# Mutating a nanobody against a Pantoea tail fiber assembly protein

Our target is the tail fiber assembly protein from Pantoea: MAFGYSAKKNAFYLLDEEAAYRASGNWPDDVRPVSDDIWQKFAGTPPEGKQRVAGKEGTPVWVDLPEHEERTIEENQAVKNALLEKADTEIRMLSVVQEVYGLSDDEKQRLGAWKKHLAEVYRLNASVREKVDWPVAPVHS

Our starting nanobody, numbered sequentially along its chain, is: QLQLVESGGGLVQAGGSMRLSCAASRNLFLYSVGWHRQAPGKQRELVAKILLGLISYADSVKGRFTISRDNTKNTVYLQMNSLKVEDTAVYYCAAYNRLTGERYWGQGTQVTVSS

Every structure and binding effect here is computed, not measured.

## Leu51→Phe, Arg98→Gly and Leu99→Ile

We begin with the binder's Leu51→Phe, Arg98→Gly and Leu99→Ile. Leu51 rests against target Glu75, and Leu99 against target Trp134. Arg98 forms a salt bridge with Glu75 and a hydrogen bond with target Asn76.

Predicted binding is weaker, so the starting design remains the parent sequence. Phe51 adds target Val79 and Ile99 keeps Trp134, but Gly98 loses both polar contacts, and binder Leu30 leaves Val79. Giving up a salt bridge without replacing it may be the cost.

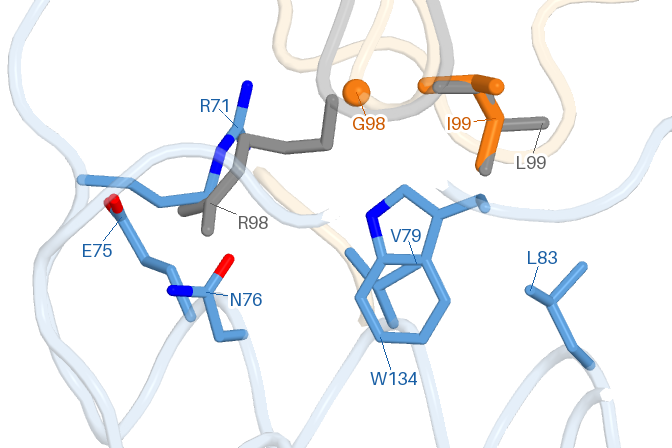
Arg98→Gly and Leu99→Ile near target Glu75, Asn76 and Trp134, with old side chains gray, new ones orange and target residues blue. Each close-up shows one of several predicted models, with close polar atoms joined by dashes; the discussion ignores those that don't recur across predictions.

## Phe29→Glu and Ser32→Ile

Now to CDR1, with Phe29→Glu and Ser32→Ile. Phe29 lies against target Ala82, while Ser32 hydrogen-bonds to target Glu69.

We get a large predicted loss and drop both mutations. The variant cannot be placed reliably, so we can only reason from chemistry: glutamate brings charge to a nonpolar contact, and isoleucine lacks serine's hydroxyl.

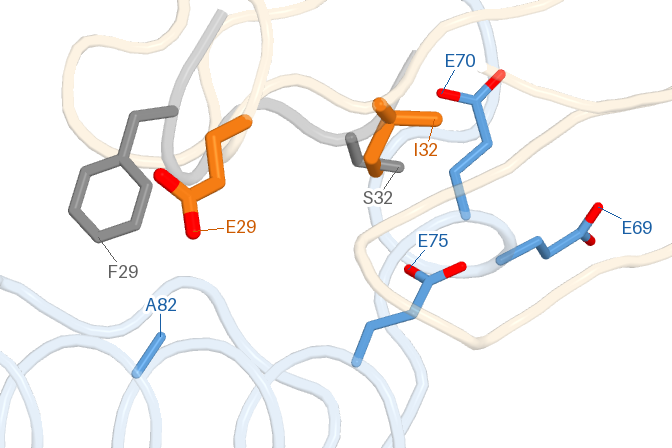
Ser32→Ile and Phe29→Glu with target Glu69, Glu75 and Ala82.

## Phe29→Tyr and Ser32→His

What about Phe29→Tyr and Ser32→His? The same contacts, with target Ala82 and Glu69, are in play.

This pair also underperforms badly in silico, leaving no trustworthy structure. Keeping a ring at binder position 29 and a hydrogen-bonding group at 32 is apparently not enough.

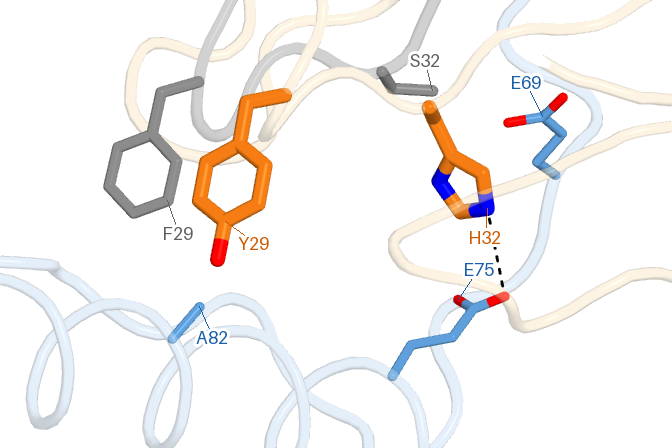
Phe29→Tyr and Ser32→His with target Glu69, Glu75 and Ala82.

## Ser32→Arg, Tyr96→Leu and Arg98→Gln

Next, Ser32→Arg joins two CDR3 mutations, Tyr96→Leu and Arg98→Gln. Ser32 and Tyr96 both contact target Glu69, while Arg98 holds target Glu75 and Asn76.

The combination is computed to be favorable and becomes the parent sequence. Arg32 takes over the salt bridge to Glu75 and hydrogen-bonds to the backbone of target Glu70. Leu96 only grazes target Arg71, Gln98 meets target Val79, and binder Leu99 gains a backbone hydrogen bond to target Lys131. A long, positive side chain plausibly suits this acidic stretch, though the three mutations share the credit.

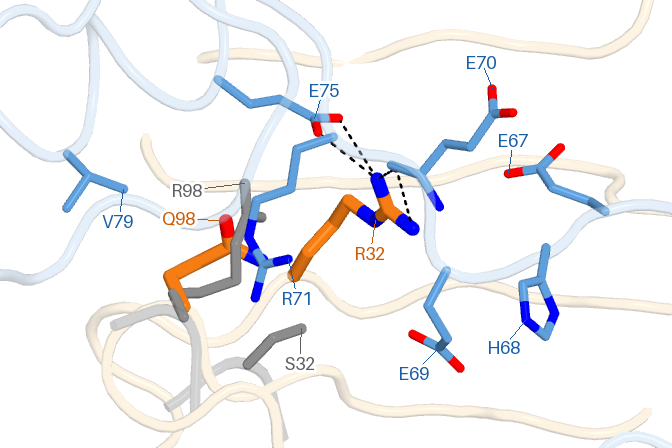
Arg98→Gln and Ser32→Arg with target Glu70, Glu75 and Val79.

## Phe29→Gly and Leu51→Arg

From here we try Phe29→Gly and, in CDR2, Leu51→Arg. Phe29 now just brushes target Ala82, and Leu51 sits against target Glu75.

Predicted binding is much weaker, and we keep neither. There is no dependable model of the contacts. Glycine may loosen CDR1, or another arginine may crowd the binder's positive charges around Glu75.

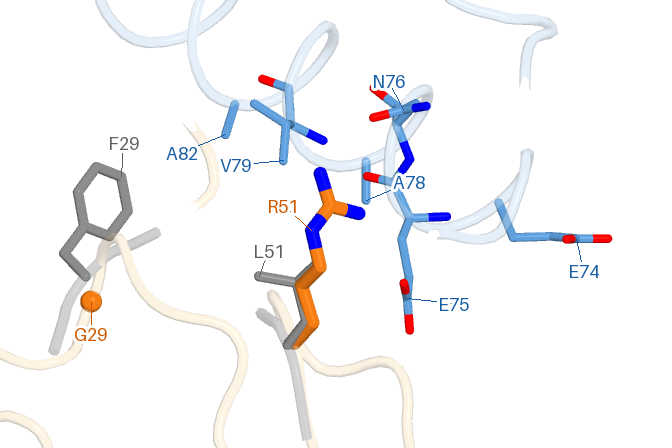
Leu51→Arg and Phe29→Gly laid onto the earlier pose, near target Glu75 and Ala82.

## Leu30→Val, Arg32→Thr and Leu51→Ile

This step combines Leu30→Val, Arg32→Thr and Leu51→Ile. Leu30 covers target Val79 and Leu83, Arg32 links target Glu70 and Glu75, and Leu51 also touches Glu75.

The result is a large predicted loss, with the binder's placement unresolved. Threonine cannot make arginine's salt bridge, and all three replacements branch close to the backbone, which may compromise their fit.

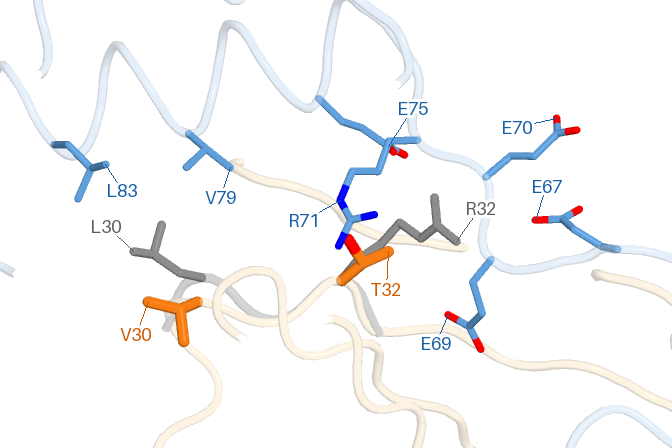
Arg32→Thr and Leu30→Val laid onto the earlier pose, near target Glu75, Val79 and Leu83.

## Arg32→Gln, Leu52→Met and Leu96→Gly

Consider Arg32→Gln, Leu52→Met and Leu96→Gly. Arg32 pairs with target Glu75, Leu52 covers target Ala78 and Ala82, and Leu96 skims target Arg71.

These are computed to be strongly unfavorable, and no credible complex emerges. Glutamine offers hydrogen bonds but no charge, which could matter beside Glu75. Glycine might also leave the base of CDR3 too flexible.

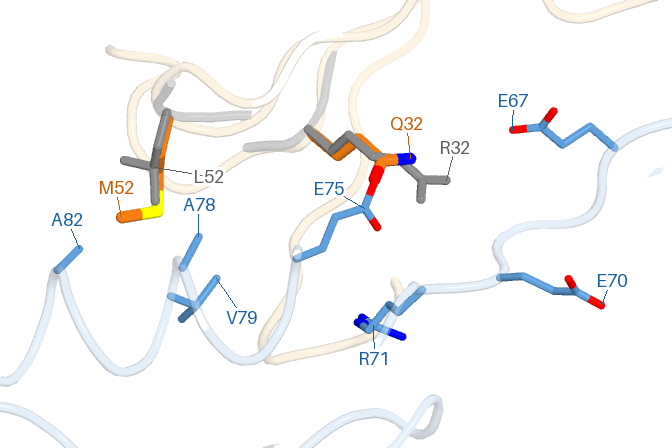
Arg32→Gln and Leu52→Met laid onto the earlier pose, near target Glu75, Ala78 and Ala82.

## Leu52→Ile, Leu54→Ile and Thr100→Ile

Now come Leu52→Ile, Leu54→Ile and Thr100→Ile. On the target helix, Ala78 and Ala82 meet binder Leu52, while Glu74, Glu75 and Ala78 meet binder Leu54. Thr100 lightly touches target Lys131.

Predicted binding is essentially unchanged, so the parent sequence stays. Ile52 keeps Ala78, Ile54 keeps both glutamates, and Ile100 remains peripheral. These positions seem to tolerate aliphatic side chains of similar size.

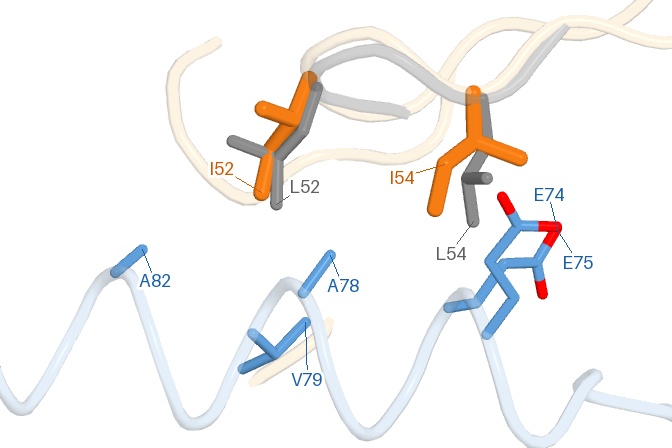
Leu54→Ile and Leu52→Ile near target Glu74, Glu75 and Ala78, with the old binder laid onto the new pose.

## Leu30→Thr and Arg32→Lys

Take Leu30→Thr with Arg32→Lys. Leu30 contacts target Val79 and Leu83, while Arg32 engages target Glu75 and the Glu70 backbone.

The variant underperforms by a wide margin in silico, and its contacts cannot be assigned. Lysine keeps the charge but lacks arginine's forked hydrogen-bonding group, while threonine puts a hydroxyl near a hydrophobic patch. Either could be responsible.

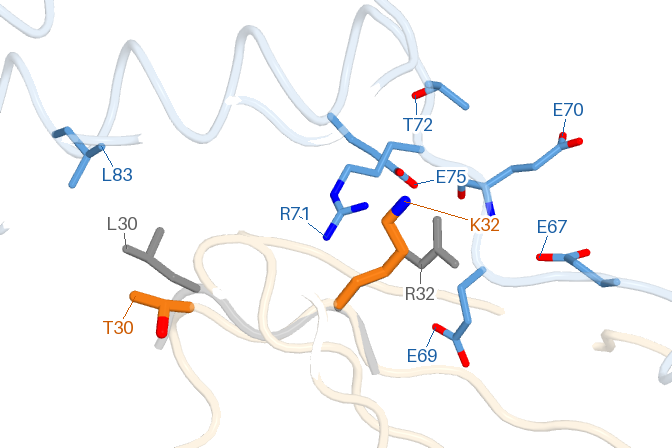
Arg32→Lys and Leu30→Thr laid onto the earlier pose, near target Glu70, Glu75 and Leu83.

## Leu52→Met and Gln98→Ala

Here we have Leu52→Met and Gln98→Ala. Leu52 sits over target Ala78 and Ala82, and Gln98 against target Val79.

We see no appreciable predicted change and carry neither forward. Met52 covers Ala78 and Val79, and Ala98 makes a backbone hydrogen bond to target Arg71. Binder Leu96 also settles against Arg71, but Leu99 loses its bond to target Lys131. These exchanges may simply cancel.

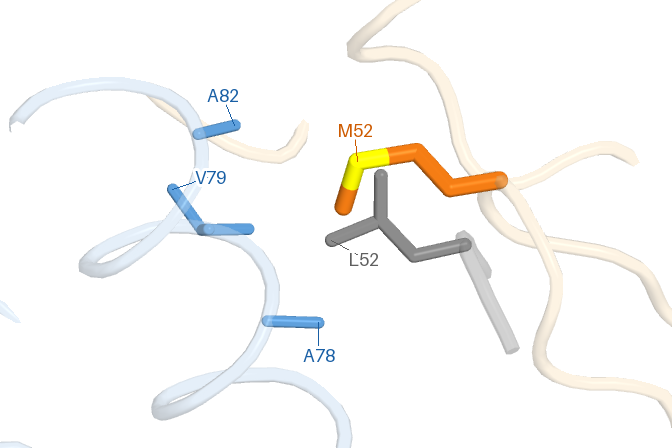
Leu52→Met with target Ala78, Val79 and Ala82.

## Asn97→Asp and Gln98→Met

Within CDR3, we try Asn97→Asp and Gln98→Met. Asn97 has only a glancing contact with target Arg71, and Gln98 leans on target Val79.

This pair outperforms the parent sequence in silico and replaces it. Met98 lies against both Arg71 and Val79 and makes a backbone hydrogen bond to Arg71. Its flexible, nonpolar chain may fill that space better. Asp97 still hardly reaches Arg71, but their opposite charges could help, so we cannot credit methionine alone.

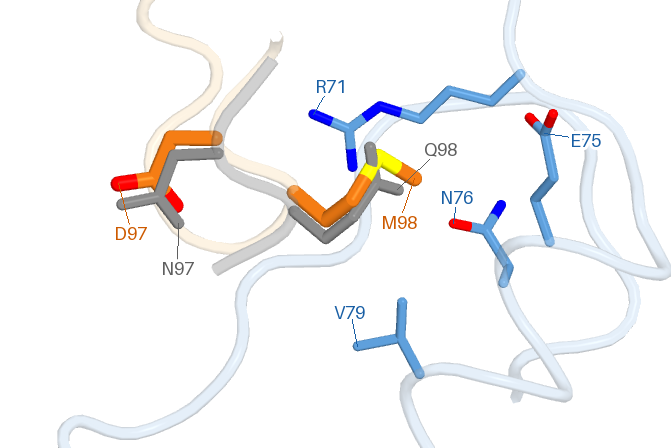
Gln98→Met and Asn97→Asp near target Arg71 and Val79, with the old binder laid onto the new pose.

## Arg32→Ser, Met98→Phe and Arg103→Tyr

Next are Arg32→Ser, Met98→Phe and Arg103→Tyr. Arg32 holds target Glu70 and Glu75, Met98 spans target Arg71 and Val79, and Arg103 skirts target Leu65 and Glu69.

The set is computed to be unfavorable, and we leave it behind. The binder shifts: Phe98 adds contacts with target Glu75 and Asn76, and Tyr103 hydrogen-bonds to Glu69. Binder Lys49 gains a salt bridge to Glu69, and binder Leu51 and Leu52 reach Val79. Ser32, however, only brushes Glu69. The additions probably fail to repay what Arg32 provides.

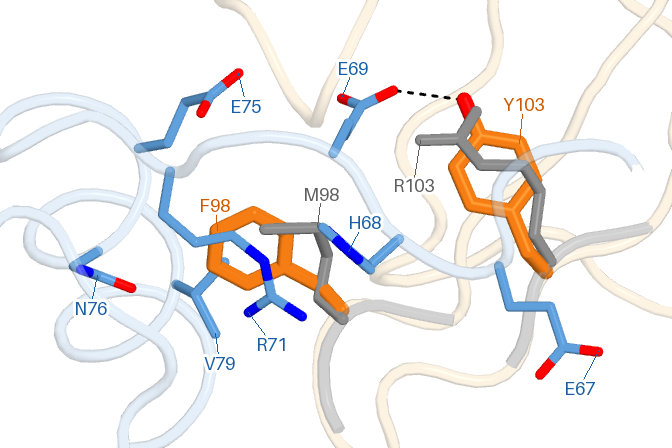
Met98→Phe and Arg103→Tyr near target Glu69, Arg71 and Val79, with the old binder laid onto the new pose.

## Arg32→His, Leu52→Val and Leu96→Trp

We turn to Arg32→His, Leu52→Val and Leu96→Trp. Arg32 bridges to target Glu75, Leu52 rests on target Ala78 and Ala82, and Leu96 grazes target Arg71.

Predicted binding is far weaker. Trp96 presses against target Glu69 and Arg71, and binder Leu51 gains target Val79, but His32 and Val52 scarcely reach their partners. Shortening both side chains likely costs more than the new contacts return.

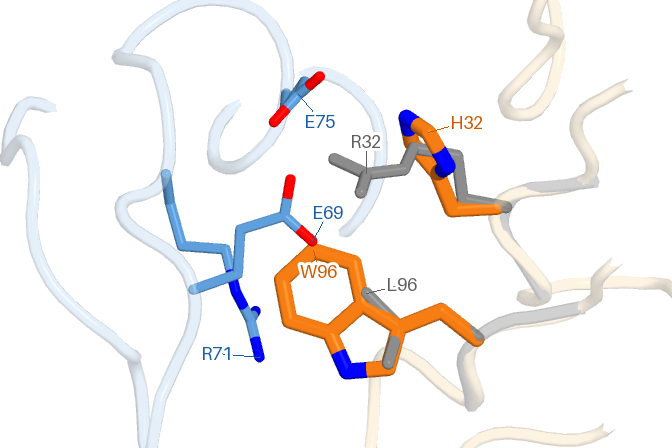
Arg32→His and Leu96→Trp near target Glu69, Arg71 and Glu75, with the old binder laid onto the new pose.

## Arg32→Tyr, Leu99→Phe and Gly101→Asp

What happens with Arg32→Tyr, Leu99→Phe and Gly101→Asp? Arg32 engages target Glu70 and Glu75, Leu99 nestles against target Leu83 and Trp134, and Gly101 faintly contacts target Arg71 and Lys131.

A large predicted loss follows, with a structure too uncertain to read. Tyrosine removes the positive charge, and the two new rings may fit poorly. We cannot separate out the aspartate's effect.

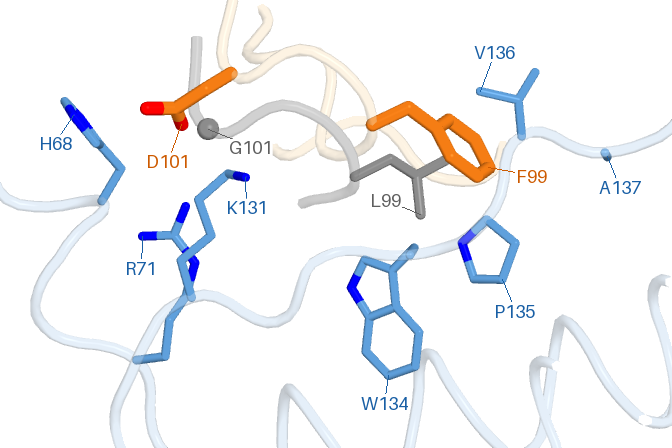
Leu99→Phe and Gly101→Asp with target Arg71, Lys131 and Trp134.

## Leu52→Ile, Leu54→Trp and Leu99→Arg

This step brings Leu52→Ile, Leu54→Trp and Leu99→Arg. Leu52 contacts target Ala78 and Ala82, Leu54 target Glu74 and Glu75, and Leu99 target Leu83 and Trp134.

The variant underperforms severely in silico, so the parent sequence stands. Ile52 retains only Ala78, Trp54 only Glu74 and Arg99 only Trp134, although binder Leu51 gains target Val79. Since Ile52 is tolerated in an earlier combination, the likelier causes are bulk at 54 or charge at 99.

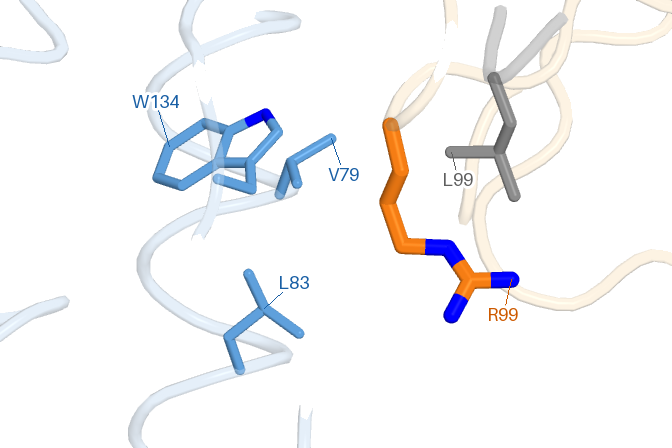
Leu99→Arg with target Val79, Leu83 and Trp134.

## Ser32→Arg, Tyr96→Leu, Asn97→Asp and Arg98→Met together

Our best design carries these four mutations: QLQLVESGGGLVQAGGSMRLSCAASRNLFLYRVGWHRQAPGKQRELVAKILLGLISYADSVKGRFTISRDNTKNTVYLQMNSLKVEDTAVYYCAALDMLTGERYWGQGTQVTVSS

Its predicted binding is much stronger than that of the starting nanobody, and its interface is modelled with moderate confidence.

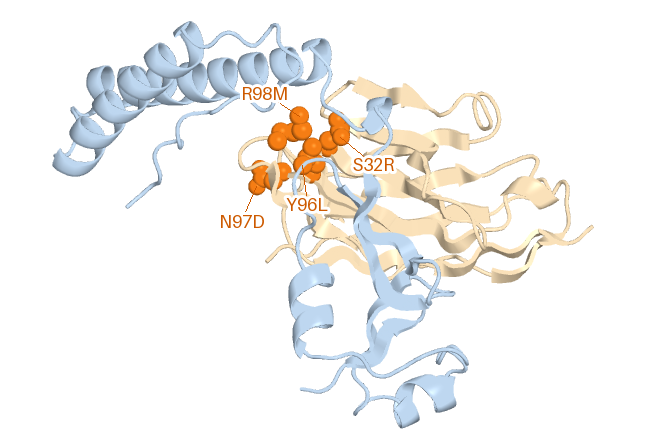
The whole final complex, with the target pale blue, the binder pale orange and side chains that differ from the start as orange spheres.

So what does this target want? Around its Glu75, the predictions favor positive charge from binder Arg32 and Lys49, with Arg32 also reaching the target's Glu70 backbone. Every variant that replaces Arg32 underperforms in silico, even with lysine, although each carries other mutations too.

Elsewhere, they favor medium-sized nonpolar side chains. Binder Leu51, Leu52 and Leu54 line the target helix from Glu74 to Ala82. Binder Leu30 and Leu99 meet target Leu83, with Leu99 also against target Trp134. Binder Met98, introduced alongside Asp97, spans target Arg71 and Val79.

Modest substitutions look tolerable at binder positions 52, 54, 98 and 100. As far as combined mutations let us judge, the predictions argue against giving up Arg32, shortening Leu30, putting a bulky ring at 54, or adding charge at 51 or 99.